# Swapping side chains on a nanobody against a c-type cytochrome

The target is a c-type cytochrome from *Teredinibacter franksiae*, or possibly one domain of it.

Target sequence: MNIQHRFLALFFLLSPAIATAQDSALLDNPIDPELLITINDCESCHGKNGVSTDPTTPTIAGYSAFYMENALILLQARGRPCPPVTYPRGPKAGKQTTMCKAVATLDDYSLSELSRYFSEKTFKPAIQTFDPSQVTKGKSLHEKHCQDCHDDGATAGTDSGFLAGQWTPVLRAQLNAFAAGKRPMDADMKIKTNGLKAEEVTALLHFYASFQ

Starting nanobody, numbered sequentially along the chain: QVQLQESGGGLVQAGGSLRLSCAASGSTPLIFAMGWYRQAPGKEREFVAGIFRNGRTEYADSVKGRFTISRDNAKNTVYLQMNSLKPEDTAVYYCAVGDVTGARSSRLKERRYNYWGQGTQVTVSS

The predicted pose of the binder on its target:
């Protein structure tokens, strides 16, 4: 059995015996080998383990499997904007695609397994510039309008998708798509975000960017 | 838009079984969660069972071990196998369907459902 790694804290006992107690060993959840090409394609844009170094491409590592499966279904149905992107590396480097095209032919099993795979990766906040003078205002707006569902950005796994530490251009593009009606919005999110001014959105984005 | 067609309700003696079906039509690739609610006379509508597209299920405590939910994703159909029925299970049973645009919680009983069936009567006589 080829066991690569787990997200649990590794406590290793050297022994000729078979694997130790669960708390003392981290085991990879193996990917289905039939998905390796698809995972490599995802990572060519989203980065190794889904940690993006491109400000216009989201980190997907550590988002809940529930959130990611819903996002992939919506993309597959073209229910949100899919701007053209170019593969930056890998066998397809230089070719154009969209996220909608990238997921178009995935079956339900593949959507579920890709979502599980990346949900088990460690989220790493983007290292990006932000205006520290806006962080307190952004925090207050987050607490008033966003925190009930998105949490204070403490951990991966929120089912509404956490916001802290994501690339600012990514978050702004999604907020613009929601406001333009090009991405469907949960009714409660619509109520909570209705009437936010452009400068308030900017303060929120600086708050989220301060998580590094 | 999604249309829901429920079937399988009826009259049964206590200890008996029924199987409910609900077919979703209107061809939406966005269907993510399917479930069953029930409403007894004079009571609030309550969650019975739910199932995600990936097969994960939840049940109300009052039906665990007696009811089994399943779905056929290719047919957009959800089933509720109801065994060991009790008079307290007498209610109108509603199919509920949620798409990804209403998906804010992984808890099936806490999520908002976008589409509802007309209901099917289940009557359990003693």

Every structure and binding effect described here is a computer prediction, not a measurement.

## Round 1: R112K

Relative to the parent (the best design so far, here the starting nanobody), R112K seems to leave predicted complex formation unaffected. The binder's Arg112, in CDR3, forms a salt bridge with the target's Asp188, whereas lysine only grazes that residue. The positive charge survives the swap, and this particular bridge apparently adds little. The parent keeps its arginine.

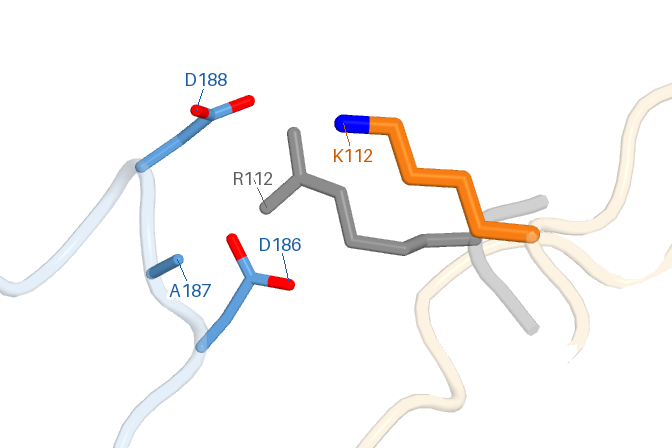
R112K near the target's Asp186, Ala187 and Asp188, with the old side chain in gray, the new one in orange and target residues in blue. Dashes in these pictures mark polar contacts in a single prediction; only those that persist from model to model count as bonds in the text.

## Round 2: G98I

Computed affinity following G98I turns out about the same. Neither glycine nor isoleucine at this CDR3 position makes lasting contact with the target. A greasy side chain usually helps by burying itself against something, and this one finds no partner across the interface. Gly98 stays.

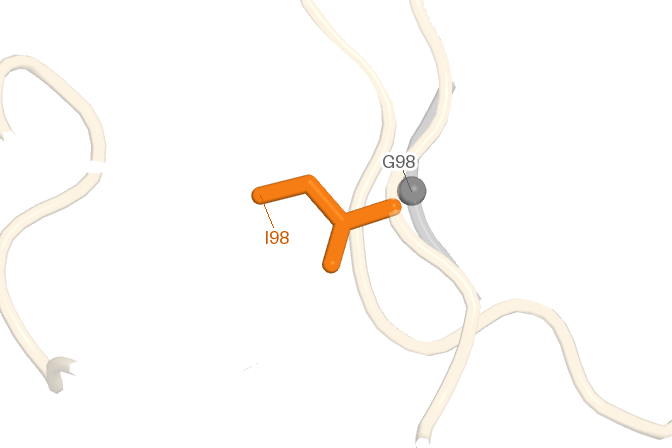
G98I, with no target residue close enough to be drawn.

## Round 3: P29A

P29A is likely an improvement in predicted binding. Position 29 lies in CDR1, and both proline and alanine only brush the target's helical residues Ile73 and Ala77, so the contacts don't explain the gain. One possibility is that removing proline's ring lets the loop backbone settle more comfortably. The Ala29 variant becomes the parent.

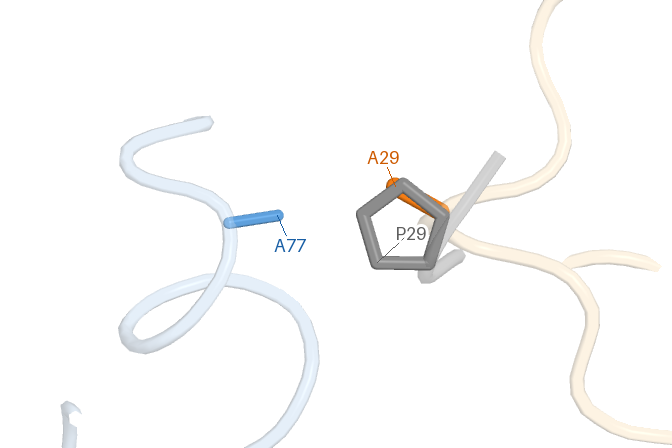
P29A beside the target's Ala77.

## Round 4: V100P

V100P leaves the binder's modelled hold on the target far looser than the parent's. Val100, in CDR3, nestles against the target's Asn70, Ile73 and Leu74, and its branched hydrocarbon suits this largely nonpolar stretch of helix. With proline, no reliable bound arrangement emerges. Proline restricts the backbone and removes its amide hydrogen, so it may distort the loop as well as giving up valine's fit. Val100 is retained.

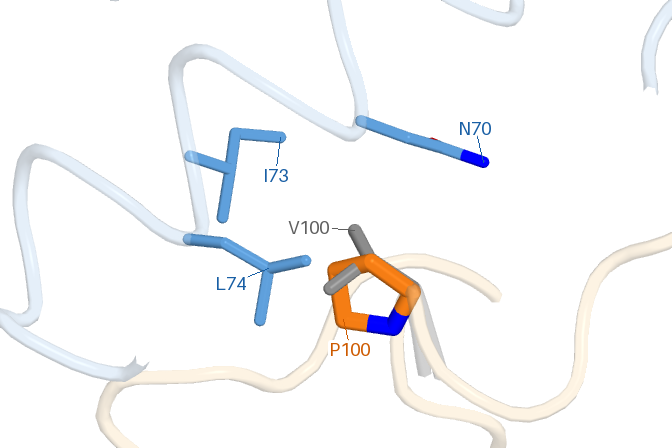
V100P with the target's Asn70, Ile73 and Leu74.

## Round 5: R53Y

Predicted affinity for the R53Y variant goes down sharply. In the parent, Arg53 of CDR2 lies against the target's Ile73 and Asp108 and forms a salt bridge with the latter. Arginine suits such a spot because its long stem can cover a nonpolar surface while its charged tip meets an acid. Tyrosine offers bulk without the charge, a plausible reason why the variant has no dependable pose. Arg53 stays.

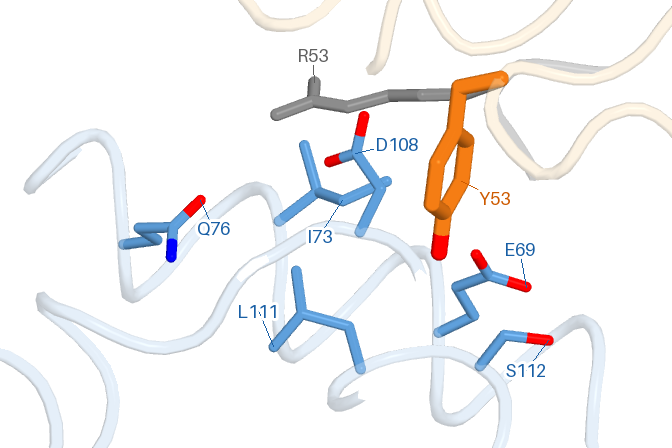
R53Y laid onto the parent's pose, near the target's Glu69, Ile73, Gln76, Asp108, Leu111 and Ser112.

## Round 6: R53D

In the R53D variant, the bond with the target is expected to be far weaker than in the parent. Again the complex cannot be placed with confidence. Aspartate is too short to reproduce arginine's reach across the target's Ile73, and it would bring a negative charge toward Asp108. Since neutral tyrosine also fares badly, repulsion is unlikely to be the whole story, and the shared problem is probably the loss of arginine's long, positive side chain. The parent is unchanged.

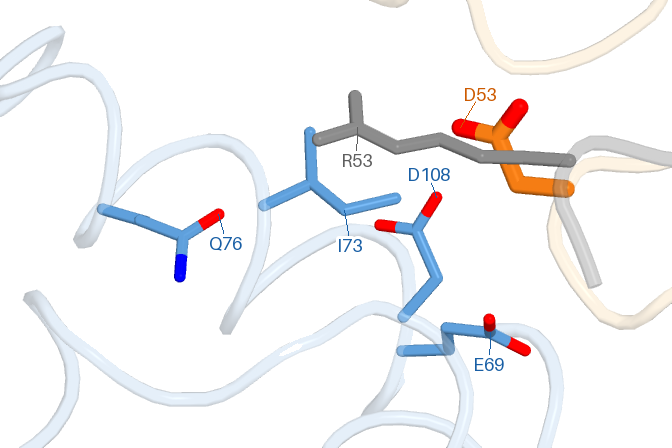
R53D laid onto the parent's pose, near the target's Glu69, Ile73, Gln76 and Asp108.

## Round 7: A103L

Relative to the parent, A103L seems to make little difference to predicted complex formation. Ala103, in CDR3, rests on the target's Phe66, and leucine does the same. An aromatic ring is a natural partner for either side chain, but the larger one picks up no additional target residue. There appears to be room here without a reward for filling it, and alanine remains.

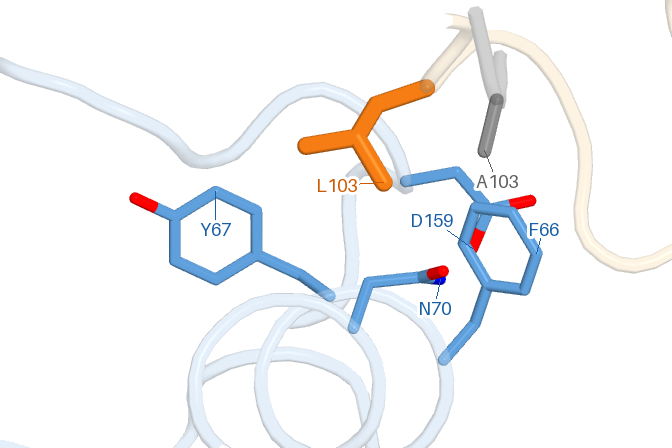
A103L with the target's Phe66, Tyr67, Asn70 and Asp159.

## Round 8: N54S

Modelled affinity following N54S turns out essentially unchanged. Asn54, in CDR2, hydrogen bonds to the target's Glu69 and Ser112 and sits snugly against that serine. The shorter replacement hardly reaches either. Elsewhere, the binder's Phe32 loses its packing with the target's Glu69 and Ile73, and the binder's framework residue Asn73 loses a hydrogen bond to the target's Asp108.

That is a lot to shed for no apparent cost. Exposed hydrogen bonds often contribute little because water can replace them, which may be part of the explanation. Asn54 is kept.

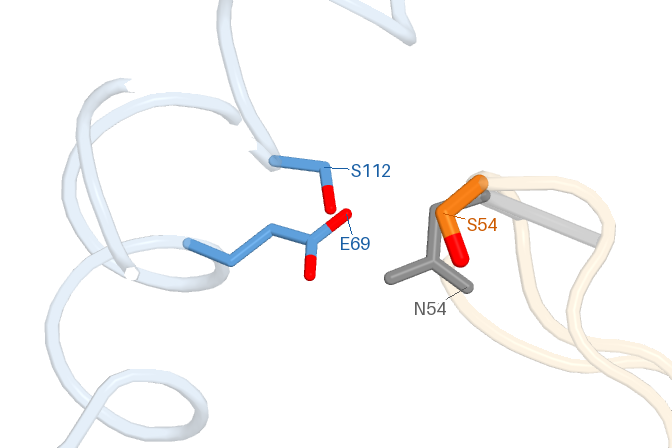
N54S with the target's Glu69 and Ser112.

## Round 9: S106R

S106R is likely a wash for predicted binding. Ser106, in CDR3, leans on the target's Phe66 and hydrogen bonds to the loop residue Asp159 through both backbone and side chain. Arginine preserves the packing and the backbone bond, and trades the side-chain bond for a salt bridge. The cost of ordering a long side chain and stripping water from its charge may cancel the added attraction. Serine stays.

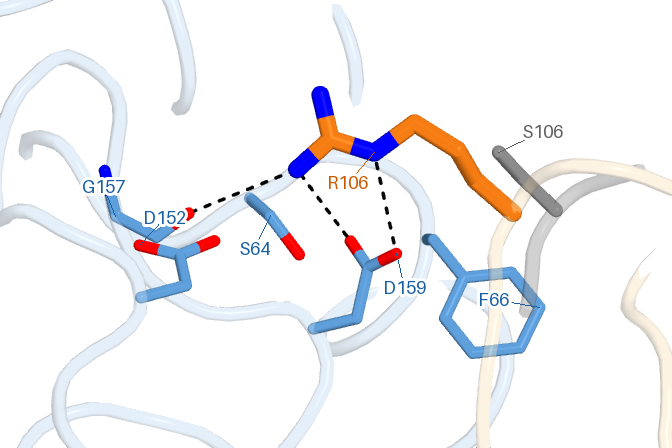
S106R among the target's Ser64, Phe66, Asp152, Gly157 and Asp159.

## Round 10: A103T

A103T leaves the computed hold on the target about as it was. Threonine sits against the target's Phe66 just as alanine does, and its hydroxyl gains no hydrogen bond across the interface. Together with the leucine result, this suggests that the binder's position 103 accepts a range of sizes and some polarity. Ala103 continues in the parent.

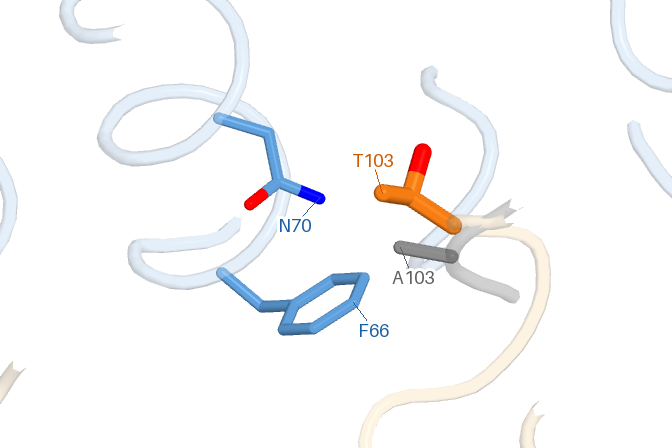
A103T with the target's Phe66 and Asn70.

## Round 11: F32S

Predicted affinity for the F32S variant stays about the same. This is surprising, since Phe32 of CDR1 spreads its ring over the target's Phe66, Glu69, Asn70 and Ile73, while serine only skims Asn70 and Ile73. The binder's Asn54 also loses its hydrogen bond to the target's Ser112.

Meanwhile, the binder's Leu30 gains packing against Ile73, which may partly compensate. A residue can look central to an interface and still be replaceable. With no gain from the swap, Phe32 stays.

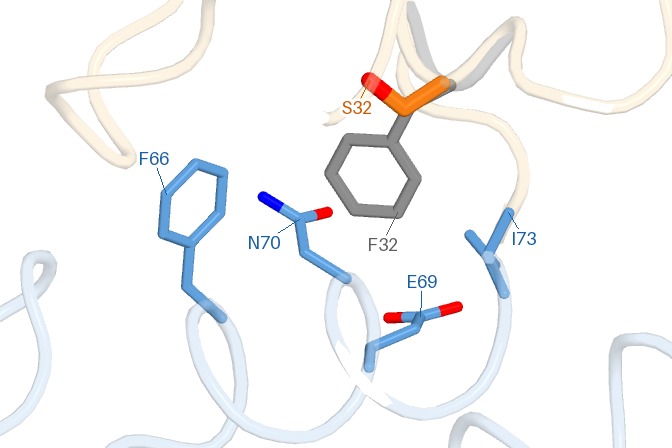
F32S with the target's Phe66, Glu69, Asn70 and Ile73.

## Round 12: F32G

In the F32G variant, the modelled bond with the target is far weaker than in the parent. The ring's contacts with the target's Phe66, Glu69, Asn70 and Ile73 give way to no trustworthy pose at all. Losing the ring cannot be the sole cause, because serine is tolerated. More likely, glycine makes CDR1 too flexible or removes the minimal side chain needed to support its shape. The swap is dropped.

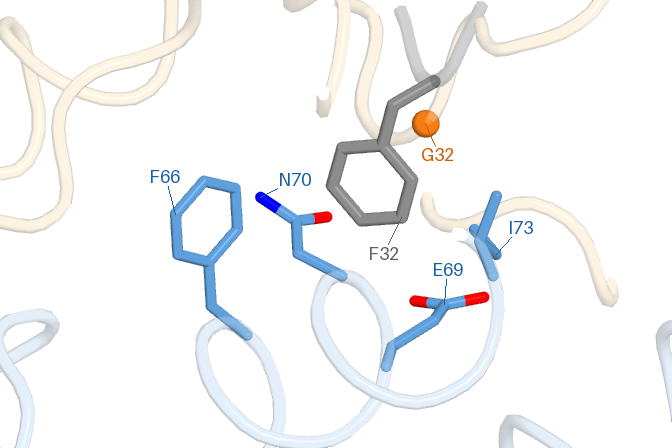
F32G with the target's Phe66, Glu69, Asn70 and Ile73.

## Round 13: A29L

Relative to the parent, A29L seems to disfavor complex formation in the prediction. The binder's Ala29 lightly touches the target's Ile73 and Ala77, while leucine only grazes Ile73. The extra bulk therefore buys no packing. These faint contacts explain little, but with alanine ahead of both proline and leucine, this edge of CDR1 appears to prefer a small side chain without a ring. Alanine is retained.

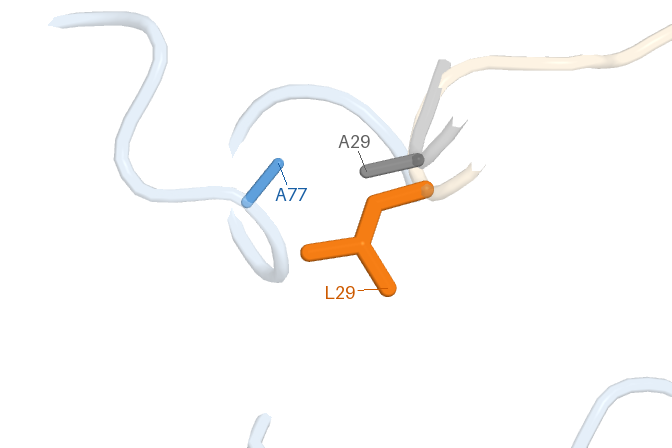
A29L beside the target's Ala77.

## Round 14: T101I

Computed affinity following T101I turns out higher. Thr101, in CDR3, lies against Pro184 in a target loop, and isoleucine keeps that contact. Both residues branch near the backbone, but isoleucine replaces the hydroxyl with hydrocarbon, probably a better match for proline's nonpolar ring. The binder's Leu30 also gains packing against the target's Ile73, though it does so with F32S too, without a net benefit. Ile101 joins Ala29 in the new parent.

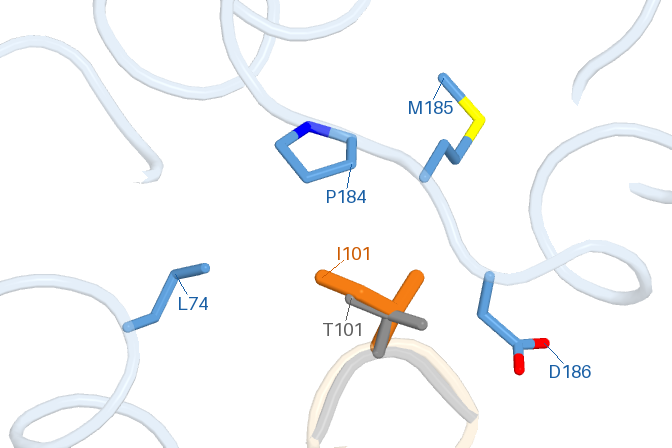
T101I with the target's Leu74, Pro184, Met185 and Asp186.

## Round 15: R104K

R104K is likely neutral for predicted binding. In the parent, Arg104 of CDR3 lies against the target's Cys149, Asp186 and Asp188, with a salt bridge to Asp188. Lysine gives up the packing with Cys149 and Asp188 but forms salt bridges to both aspartates. This acidic patch appears equally content with either positive side chain, and Arg104 stays.

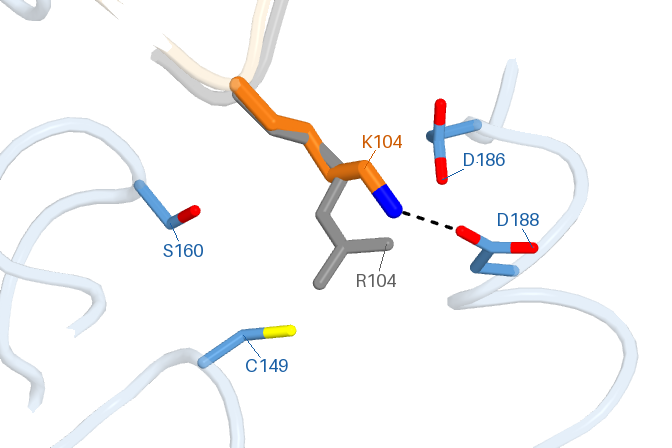
R104K with the target's Cys149, Ser160, Asp186 and Asp188.

## Round 16: R111G

R111G leaves the predicted hold on the target tighter than the parent's. Arg111, in CDR3, makes only glancing contact with the target's Phe66, and glycine makes no persistent contact, so no new interaction accounts for the gain. Removing a bulky charge with no partner on the target may relieve crowding, or glycine may let the loop adopt a more suitable turn. Gly111 is carried forward with Ala29 and Ile101.

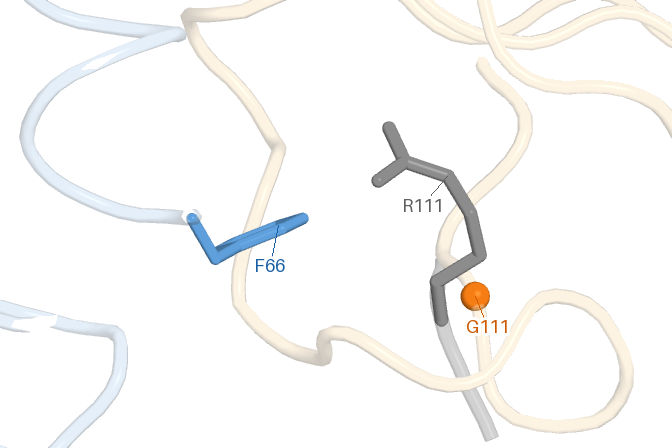
R111G near the target's Phe66.

## Round 17: G102H

Predicted affinity for the G102H variant holds roughly steady. Gly102, in CDR3, scarcely meets the target's Asp186, whereas histidine settles against it. The ring adds contact area but no hydrogen bond or salt bridge, and simply covering a charged group may offer little. The parent keeps glycine.

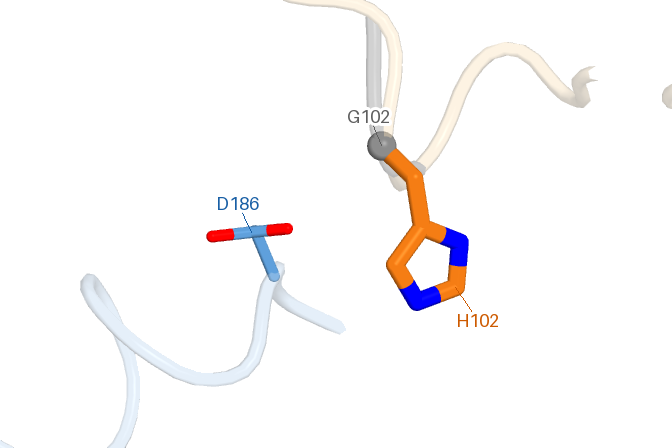
G102H beside the target's Asp186.

## Round 18: R53Y

In the R53Y variant, now built on a parent with Ala29, Ile101 and Gly111, the bond with the target is expected to be far weaker than in that parent. This time there is a pose to inspect. Tyrosine preserves arginine's packing against the target's Ile73 and Asp108, but loses the salt bridge to Asp108 and a hydrogen bond to Gln76.

A new backbone hydrogen bond from the binder's Val100 to the target's Asn70 does not make up the difference. Packing alone appears insufficient at position 53, which points to arginine's charged tip as the important feature. The swap is not kept.

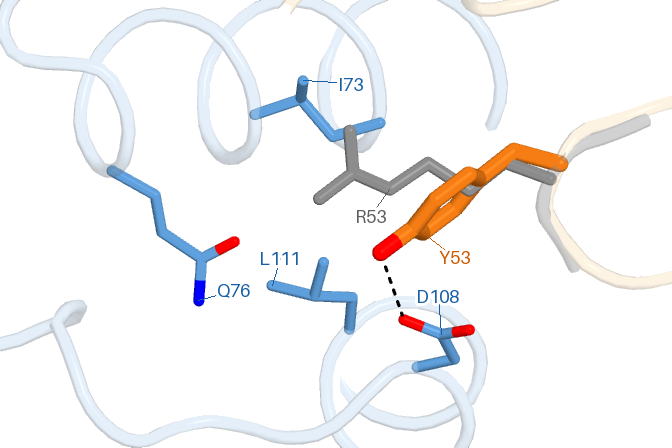
R53Y with the target's Ile73, Gln76, Asp108 and Leu111.

## What this target wants from a binder

The best design is P29A/T101I/R111G. It is predicted to bind far better than the starting nanobody, although confidence in its modelled interface is only moderate.

Final sequence: QVQLQESGGGLVQAGGSLRLSCAASGSTALIFAMGWYRQAPGKEREFVAGIFRNGRTEYADSVKGRFTISRDNAKNTVYLQMNSLKPEDTAVYYCAVGDVIGARSSRLKEGRYNYWGQGTQVTVSS

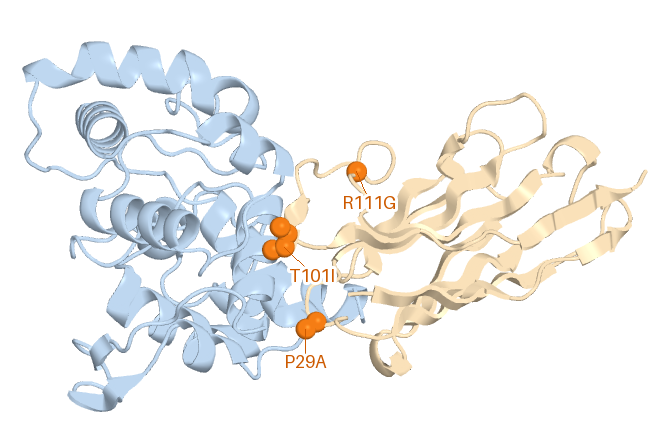
The final complex, with the target in pale blue, the binder in pale orange and the side chains that differ from the start as orange spheres.

The predictions favor a binder that covers the helical surface formed by the target's Phe66, Asn70, Ile73, Leu74 and Ala77 with nonpolar side chains. The binder's Leu30, Phe32, Phe52, Val100 and Ala103 do this, though Leu30 and Phe52 were never varied. The strongest preferences are for arginine at binder position 53, paired with the target's Asp108, and for valine over proline at 100. Position 32 seems to need a side chain, but even serine will do.

Around that core, the predictions favor small alanine at binder position 29, hydrophobic isoleucine at 101 against the target's Pro184, and glycine at 111. Arginine and lysine serve equally at binder positions 104 and 112, facing the target's Asp186 and Asp188. At 106, either serine or arginine can engage the target's Asp159.

The swaps to avoid, by these predictions, are tyrosine or aspartate at 53, proline at 100, glycine at 32, and leucine or a return to proline at 29. The larger side chains tried at 98, 102, 103 and 106 bring no expected benefit, even when they add a contact.